Client: What is the target, and where does the binder sit?

Consultant: It is a short-chain dehydrogenase reductase 2a-like protein from seed plants, possibly a single domain. The site comprises a strand and nearby helices and loops. All structures and binding outcomes here are predicted from modelled complexes, not measured.

Client: The target sequence is: MHKHGKLDIMFNNAGVVGTQKGSVAEIDIQDFEQVMNVNVKGVINGIKHAARVMIPNRKGSIISTASIAGIAGGFTPYAYTASKHAVIGLTKNGAAELGKCGIRVNCISPAAIPTDLVLNYVGVNPSPEAKTKLETAIEVVAPLREANLRPEDIAEAALYLASEDSKYVSGHNMVLDGGRSVVLEETAVFGKY

The starting 90-residue minibinder, our first template, is: SGKARLRILLNDAGPFVIADVVRDGNNLVVDFFDSDGKLLHRIVVNIETGEVEEKEIGELDSDDEDVQLSYAEFKEFLKIFVMALAKRLR

Modelled complex:
Amino acid sequence: MHKHGKLDIMFNNAGVVGTQKGSVAEIDIQDFEQVMNVNVKGVINGIKHAARVMIPNRKGSIISTASIAGIAGGFTPYAYTASKHAVIGLTKNGAAELGKCGIRVNCISPAAIPTDLVLNYVGVNPSPEAKTKLETAIEVVAPLREANLRPEDIAEAALYLASEDSKYVSGHNMVLDGGRSVVLEETAVFGKY
Amino acid sequence: SGKARLRILLNDAGPFVIADVVRDGNNLVVDFFDSDGKLLHRIVVNIETGEVEEKEIGELDSDDEDVQLSYAEFKEFLKIFVMALAKRLR
């Protein structure tokens, strides 16, 4: 295992949700620009920095945090949705270019985990009770039942993408959402369990 | 001591926070830096025991509450990540 060698891993975990609420007709363009500046410019700067270090070594793994808002819409502000779609796009260009130097470039797209950042966006004071309520609401929208997305699941995905176990995985968007983004609501086509 | 270097970067359009993960003997050492290269925080995880020590060394210079929360969440995520990595190294 060459984890002791010159393995470099870049993990870009930039993200703010923005403050837009209500109609797009009243969108604040400065808020939109700020979200894009943090979420997109932050990621490309991380890729730029990683490339400058990794290209000479001809080895590396770059991992960015996107979101299911990067592959679907209708549940996050315009700026956030747009920014996370852009992160997935940057991942593809990174894979194409930096692959020439043996550098892999991937992203992880999780569904929501109730963090203080998410609670602040929805206007709820952080507390264990508020997080539990949000967790319950999240659980009922995913096809996968009897499991909850945890920060440890994201960490294990990052470890996989960072390690030699994923040596031929590049340009990939690893979605961790229990099937939410790809399964329409079931209308009783299947049996009851 | 075998040395391994993992570089994990939280990238924020305001103050950047960069984290380096280095194996130093039986420890994984995580150092957090601001965009100017100042050391902000250190986490040390013993690979064999999973014991975690943390030391706050500096402060992230930002008045933005969301930036401060994002930084706090990044520190917690990296602690979880490195503890998982330590388990794999046993």
């Amino acid at each position: 295992m060459h984890k002791h060698g010159k393995l470099d891993i870049m993990f870009n975990n930039a993200g703010v949700v923005g403050t837009q609420k209500g109609s797009v007709a009243e969108i604040d363009i400065q808020d939109f620009e700020q979200v894009m500046n943090v979420n997109v410019k932050g990621v490309i700067n991380g890729i730029k920095h990683a490339a400058r270090v990794m290209i000479p070594n001809r080895k590396g793994s770059i991992i960015s945090t996107a979101s299911i808002a990067g592959i679907a819409g209708g549940f996050t502000p315009y700026a956030y949705t747009a920014s996370k779609h852009a992160v997935i796009g940057l991942t593809k260009n990174g894979a194409a270019e930096l692959g020439k130097c043996g550098i892999r470039v991937n992203c992880i797209s999780p569904a929501a985990i109730p963090t203080d950042l998410v609670l602040n966006y929805v206007g709820v004071n952080p507390s264990p009770e508020a997080k539990t309520k949000l967790e319950t609401a999240i659980e009922v929208v995913a096809p996968l039942r009897e499991a909850n997305l945890r920060p440890e699941d994201i960490a294990e995905a990052a470890l996989y993408l960072a390690s030699e176990d994923s040596k031929y995985v590049s340009g990939h968007n690893m979605v961790l959402d229990g099937g939410r983004s790809v399964v329409l609501e079931e209308t009783a086509v299947f049996g009851k369990y | 001591s075998g040395k391994a270097r993992l570089r994990i970067l939280l990238n924020d359009a305001g103050p950047f926070v960069i984290a380096d993960v280095v194996r130093d003997g039986n420890n994984l050492v995580v150092d957090f830096f601001d965009s100017d290269g100042k050391l902000l925080h250190r986490i040390v995880v013993n690979i064999e025991t999973g014991e975690v020590e943390e030391k706050e060394i500096g402060e992230l210079d930002s008045d933005d509450e969301d930036v401060q929360l994002s930084y706090a969440e990044f520190k917690e995520f990296l602690k979880i990540f490195v503890m998982a990595l330590a388990k794999r190294l046993r």

How does the first trial, Phe77→Gln + Leu85→Tyr, fare?

Consultant: On the binder's helix, Phe77 contacts target Phe11, Ile154 and Ala155, and Leu85 meets target Leu159. Predicted binding is reduced. Tyr85 keeps its partner, but polar Gln77 abandons the hydrophobic patch, the likelier cause.

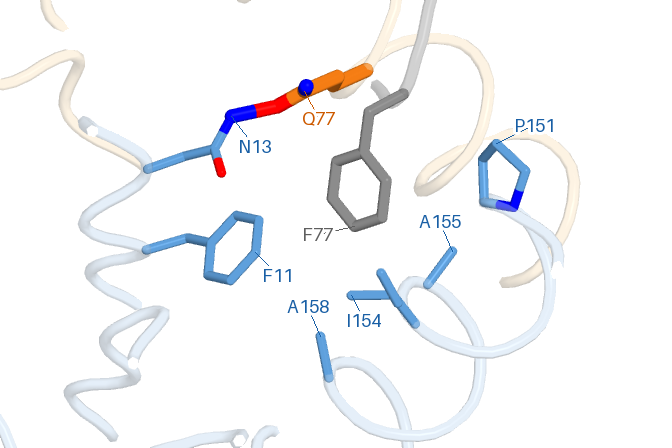
Phe77→Gln near target Phe11, Ile154 and Ala155, with the old side chain gray, the new orange and target residues blue. Only one of the repeated predictions is pictured each time, with dashes for its possible hydrogen bonds; the discussion ignores those that don't recur across predictions.

Client: What about Ala13→Asn + Asp66→Glu?

Consultant: Loop residue Ala13 grazes target Val38, and helical Asp66 touches target Leu117. The modelled interface improves, making this the template. Asn13 has no stable partner, while the longer Glu66 also reaches target Val16. The binder shifts and gains a backbone hydrogen bond to target Ile9, which may help.

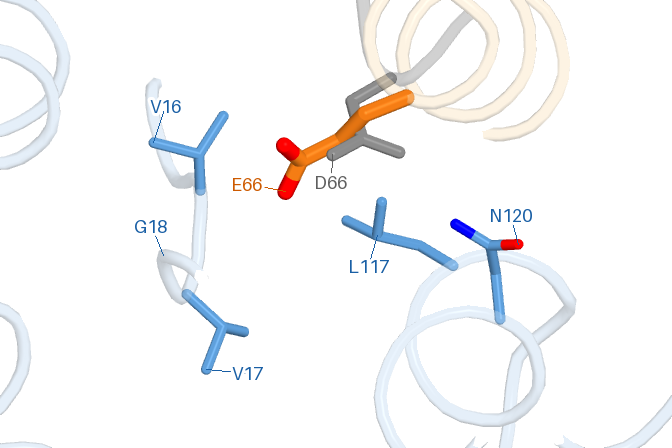
Asp66→Glu beside target Val16 and Leu117.

Client: And Leu69→Val + Ala84→Phe, both in the helix?

Consultant: Leu69 lies against target Leu117 and Asn120; Ala84 hardly reaches target Glu156 and Leu159. The predicted effect is negative. Val69 touches target Asp116 instead, and Phe84 meets target Glu152 and Glu156. Acidic neighbours may suit these hydrophobic groups poorly.

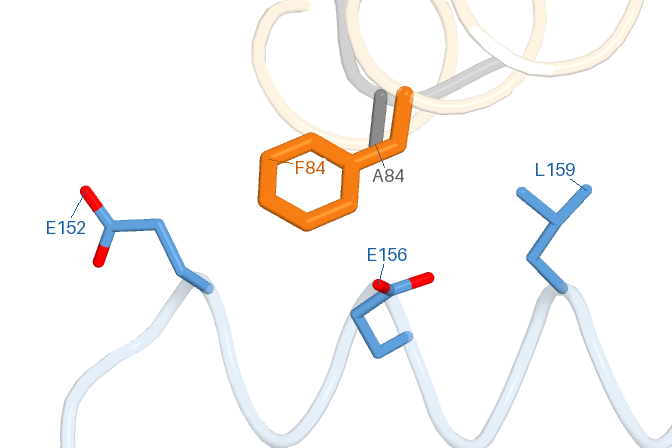
Ala84→Phe near target Glu152 and Glu156.

Client: What follows from Gly2→Val + Arg7→His + Ile8→Gln?

Consultant: Gly2's loop backbone bonds to target Asp8. In the binder's first strand, Arg7 pairs with target Phe11 and Asn13, and Ile8 touches the latter. Predicted binding is essentially unchanged, so the template stays. All three positions disengage as the binder moves, but fresh contacts with target Val38, His49 and Arg52 may compensate.

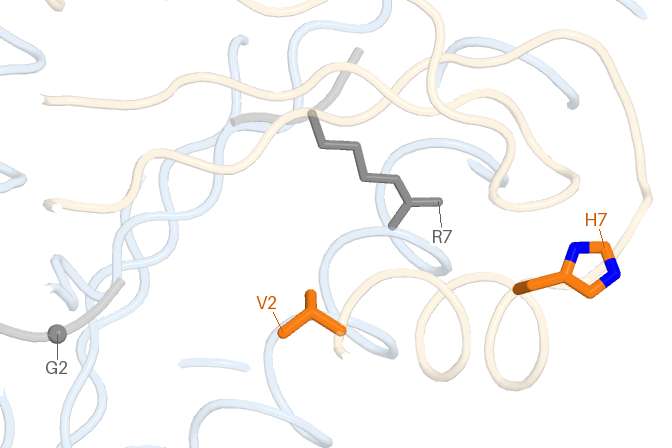
Arg7→His and Gly2→Val, with the old binder overlaid on the new pose.

Client: How about Arg7→Pro + Leu69→Tyr?

Consultant: Arg7 supplies that backbone pairing, and Leu69 contacts target Leu117 and Asn120. Predicted affinity is lower. Tyr69 adds contacts, but Pro7 merely rests on target Met10. Proline lacks an amide hydrogen, which probably disrupts the pairing.

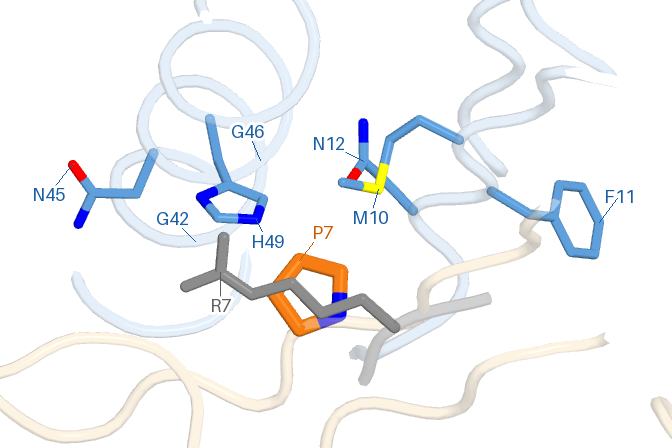
Arg7→Pro beside target Met10 and Phe11.

Client: And Ala4→Leu + Leu69→Met?

Consultant: Loop residue Ala4 touches target Ile9; Leu69 again meets target Leu117 and Asn120. The modelled interface deteriorates. Leu4 adds target Leu7, and Met69 trades target Asn120 for Asp116. Losses elsewhere may matter, including binder Glu73's bond to target Asp116.

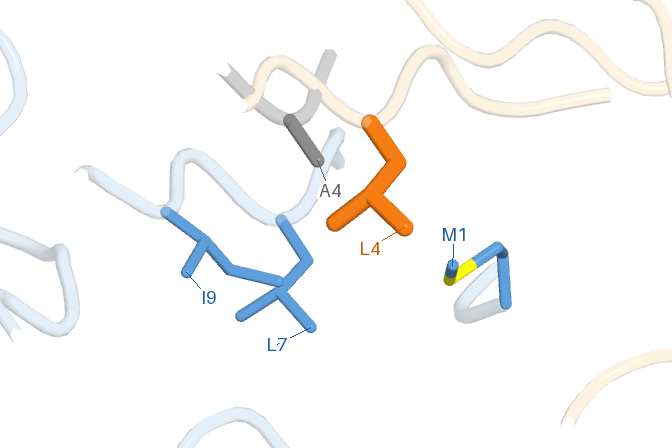
Ala4→Leu near target Leu7 and Ile9.

Client: What does Asp12→Leu + Ala84→His do?

Consultant: Asp12, in a loop, contacts target Gln34 and Asn37, while Ala84 skims target Glu156 and Leu159. Predicted affinity is higher, and this becomes the template. In a shifted pose, Leu12 brushes target Val38, and His84 lies against target Glu152 and hydrogen-bonds to Glu156. A donor plausibly suits these acids, though neither substitution is tested alone.

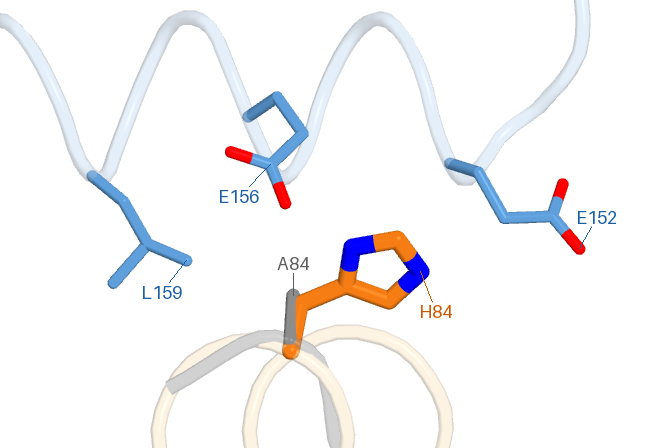
Ala84→His near target Glu152 and Glu156.

Client: What about Glu73→Asp + Arg88→Lys in the helix?

Consultant: Glu73 bonds to target Thr115 and the backbone of Asp116 and Leu117. Arg88 touches target Leu159 and forms salt bridges with Glu156 and Asp165. Predicted binding is reduced. Asp73 keeps its bonds but presses against like-charged Asp116, and Lys88 loses the Asp165 bridge. Either could contribute.

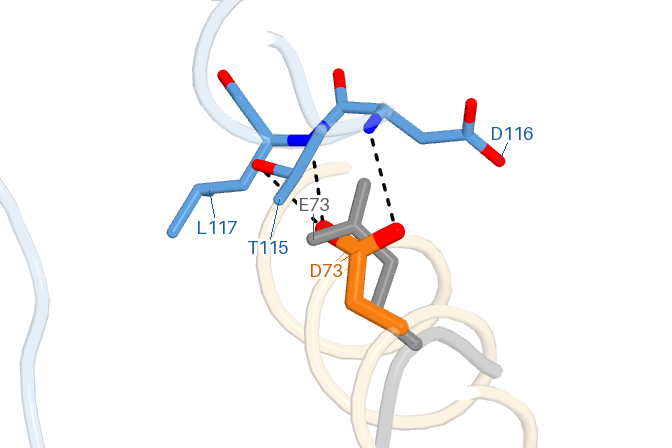
Glu73→Asp beside target Thr115, Asp116 and Leu117.

Client: And Ile80→Val + Phe81→Ser?

Consultant: These helix residues cover target Pro151 and Glu152, and Ala155 and Leu159, respectively. The modelled interface deteriorates sharply. Val80 retains only Glu152, and Ser81 scarcely reaches its partners. Lost hydrophobic packing is the likely cost.

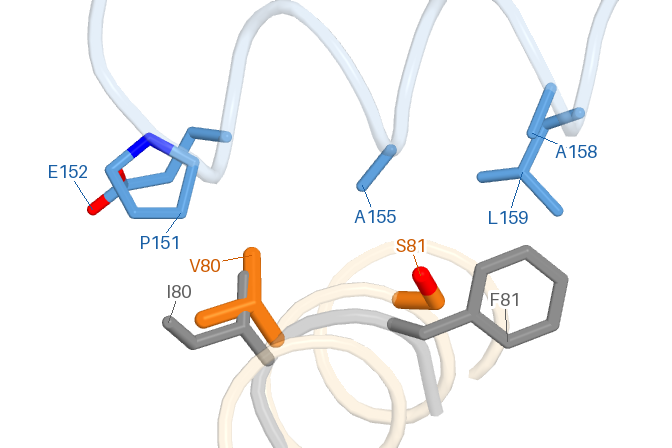
Ile80→Val and Phe81→Ser near target Pro151, Ala155 and Leu159.

Client: How does Arg5→Glu + Asn11→Asp fare?

Consultant: In the first strand, Arg5 touches target His4 and Lys6 and pairs with Asp8 and Ile9. Asn11 contacts target Ala14 and bonds to Gly42's backbone. The predicted effect is negative. Glu5 keeps only the Asp8 pairing, and Asp11 touches Gly42 without bonding, suggesting that the missing hydrogen bonds matter.

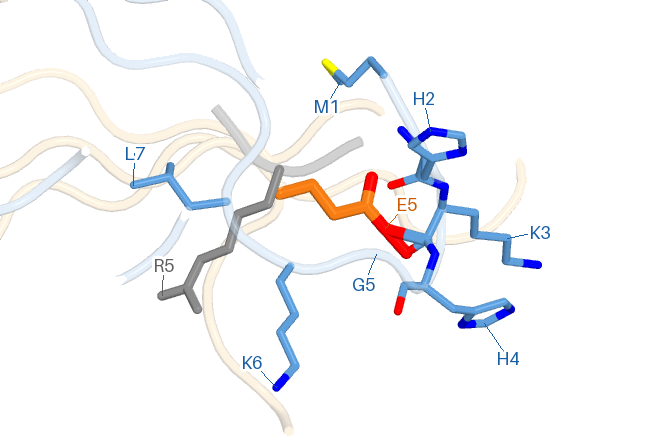
Arg5→Glu near target His4 and Lys6.

Client: What happens with Phe74→Ser + Ile80→Leu + Arg88→Lys?

Consultant: Along the helix, Phe74 grazes target Asn13, Ile80 covers target Pro151 and Glu152, and Arg88 bridges target Glu156 and Asp165. Predicted binding is improved, giving a new template. Ser74 makes no lasting contact, Leu80 keeps both partners, and Lys88 retains the Asp165 bridge. The binder repositions, pairing its Leu9 with target Ile9. That realignment may explain the gain, but no single substitution can be credited.

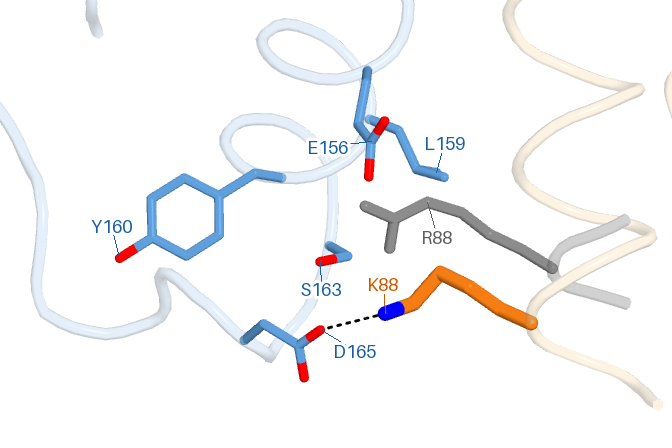
Arg88→Lys near target Glu156, Leu159 and Asp165.

Client: And Leu80→Met + Phe81→Trp?

Consultant: Leu80 meets target Pro151 and Glu152; Phe81 nestles among target Phe11, Ala158, Leu159 and Ala162. Predicted affinity is much lower. Met80 holds the same contacts, while Trp81 exchanges target Phe11 and Ala162 for Ile9 and Ala155. The larger ring may fit poorly.

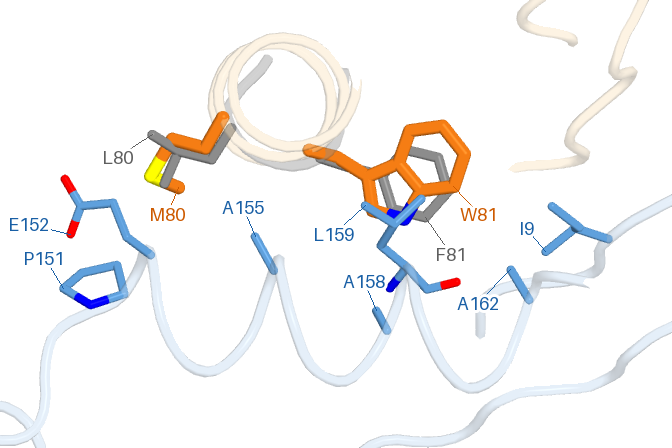
Leu80→Met and Phe81→Trp near target Pro151, Ala158 and Leu159.

Client: What about Leu9→Ile + Val67→Ile?

Consultant: Leu9 contacts target Leu7, Met10 and His49 and pairs with Ile9 and Phe11; helical Val67 has no regular partner. The predicted effect is about neutral, and the template stays. Position 9 loses His49 but preserves its backbone bonds, which probably matter more. Ile67 remains disengaged.

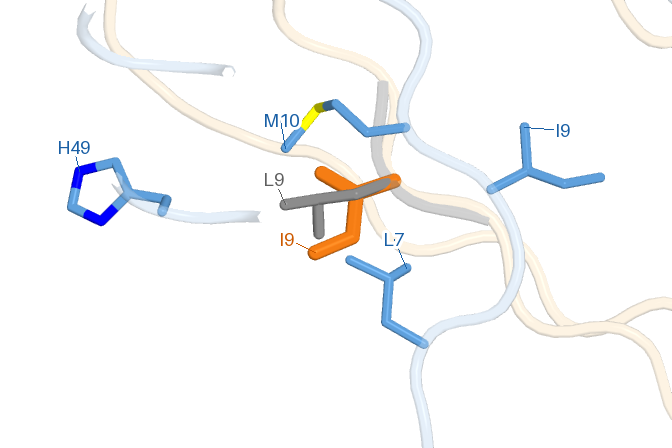
Leu9→Ile beside target Leu7, Met10 and His49.

Client: How about Ile8→Val + Gly37→Trp + Phe77→Val?

Consultant: Ile8 touches target Ile9 and Phe11, loop residue Gly37 has no stable contact, and Phe77 covers target Phe11, Ile154, Ala155 and Ala158. Predicted binding is greatly reduced. Trp37 reaches target Lys3, but Val8 loses Phe11 and Val77 keeps only that contact. The smaller side chains probably underfill the hydrophobic patch.

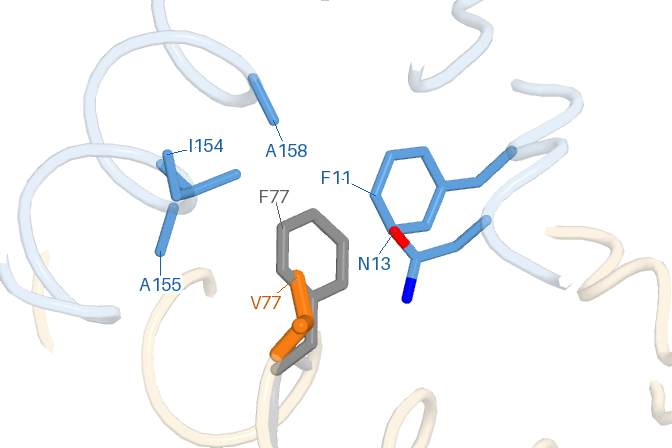
Phe77→Val near target Phe11, Ile154 and Ala158.

Client: And Asn11→Asp + Leu80→Ile?

Consultant: Asn11 pairs with target Phe11 and bonds to Asn12 and Gly42's backbone; Leu80 rests on target Pro151 and Glu152. The predicted effect is strongly negative. Ile80 adds target Ala155, but Asp11 keeps only the pairing. Aspartate lacks asparagine's side-chain donor, a plausible cause in both trials containing Asp11, though neither isolates it.

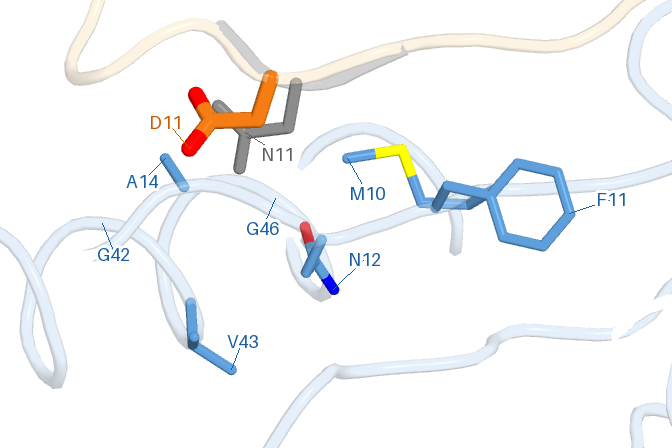
Asn11→Asp near target Phe11, Asn12 and Gly42.

Client: Which design is best overall?

Consultant: The one carrying Asp12→Leu + Ala13→Asn + Asp66→Glu + Phe74→Ser + Ile80→Leu + Ala84→His + Arg88→Lys. Its predicted binding is far better than the starting design's, and its interface is modelled with confidence.

Its sequence is: SGKARLRILLNLNGPFVIADVVRDGNNLVVDFFDSDGKLLHRIVVNIETGEVEEKEIGELDSDDEEVQLSYAESKEFLKLFVMHLAKKLR

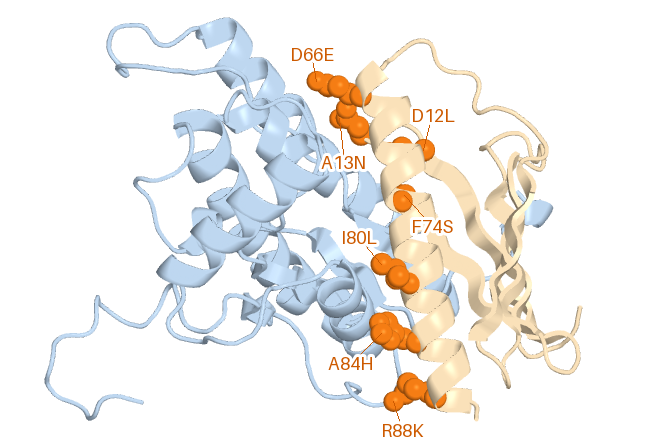
The final complex, with the target pale blue, the binder pale orange and substituted side chains as orange spheres.

Client: What does this target want from a binder?

Consultant: The predictions favor a binder strand, positions 7 to 11, paired with the backbone of target Asp8, Ile9 and Phe11. Position 8 is hydrophobic, position 9 accepts leucine or isoleucine, and Asn11 offers a donor to target Gly42.

On the binder's helix, they favor Phe77 and Phe81 against the hydrophobic surface around target Phe11 and Ala158, flanked by Leu80 and Leu85. At the acidic rim, His84 supplies a hydrogen bond and Lys88 a positive charge.

Although the substitutions come in combinations, the predictions argue against proline or added acids in the pairing strand, small or polar residues at 77 and 81, and tryptophan at 81.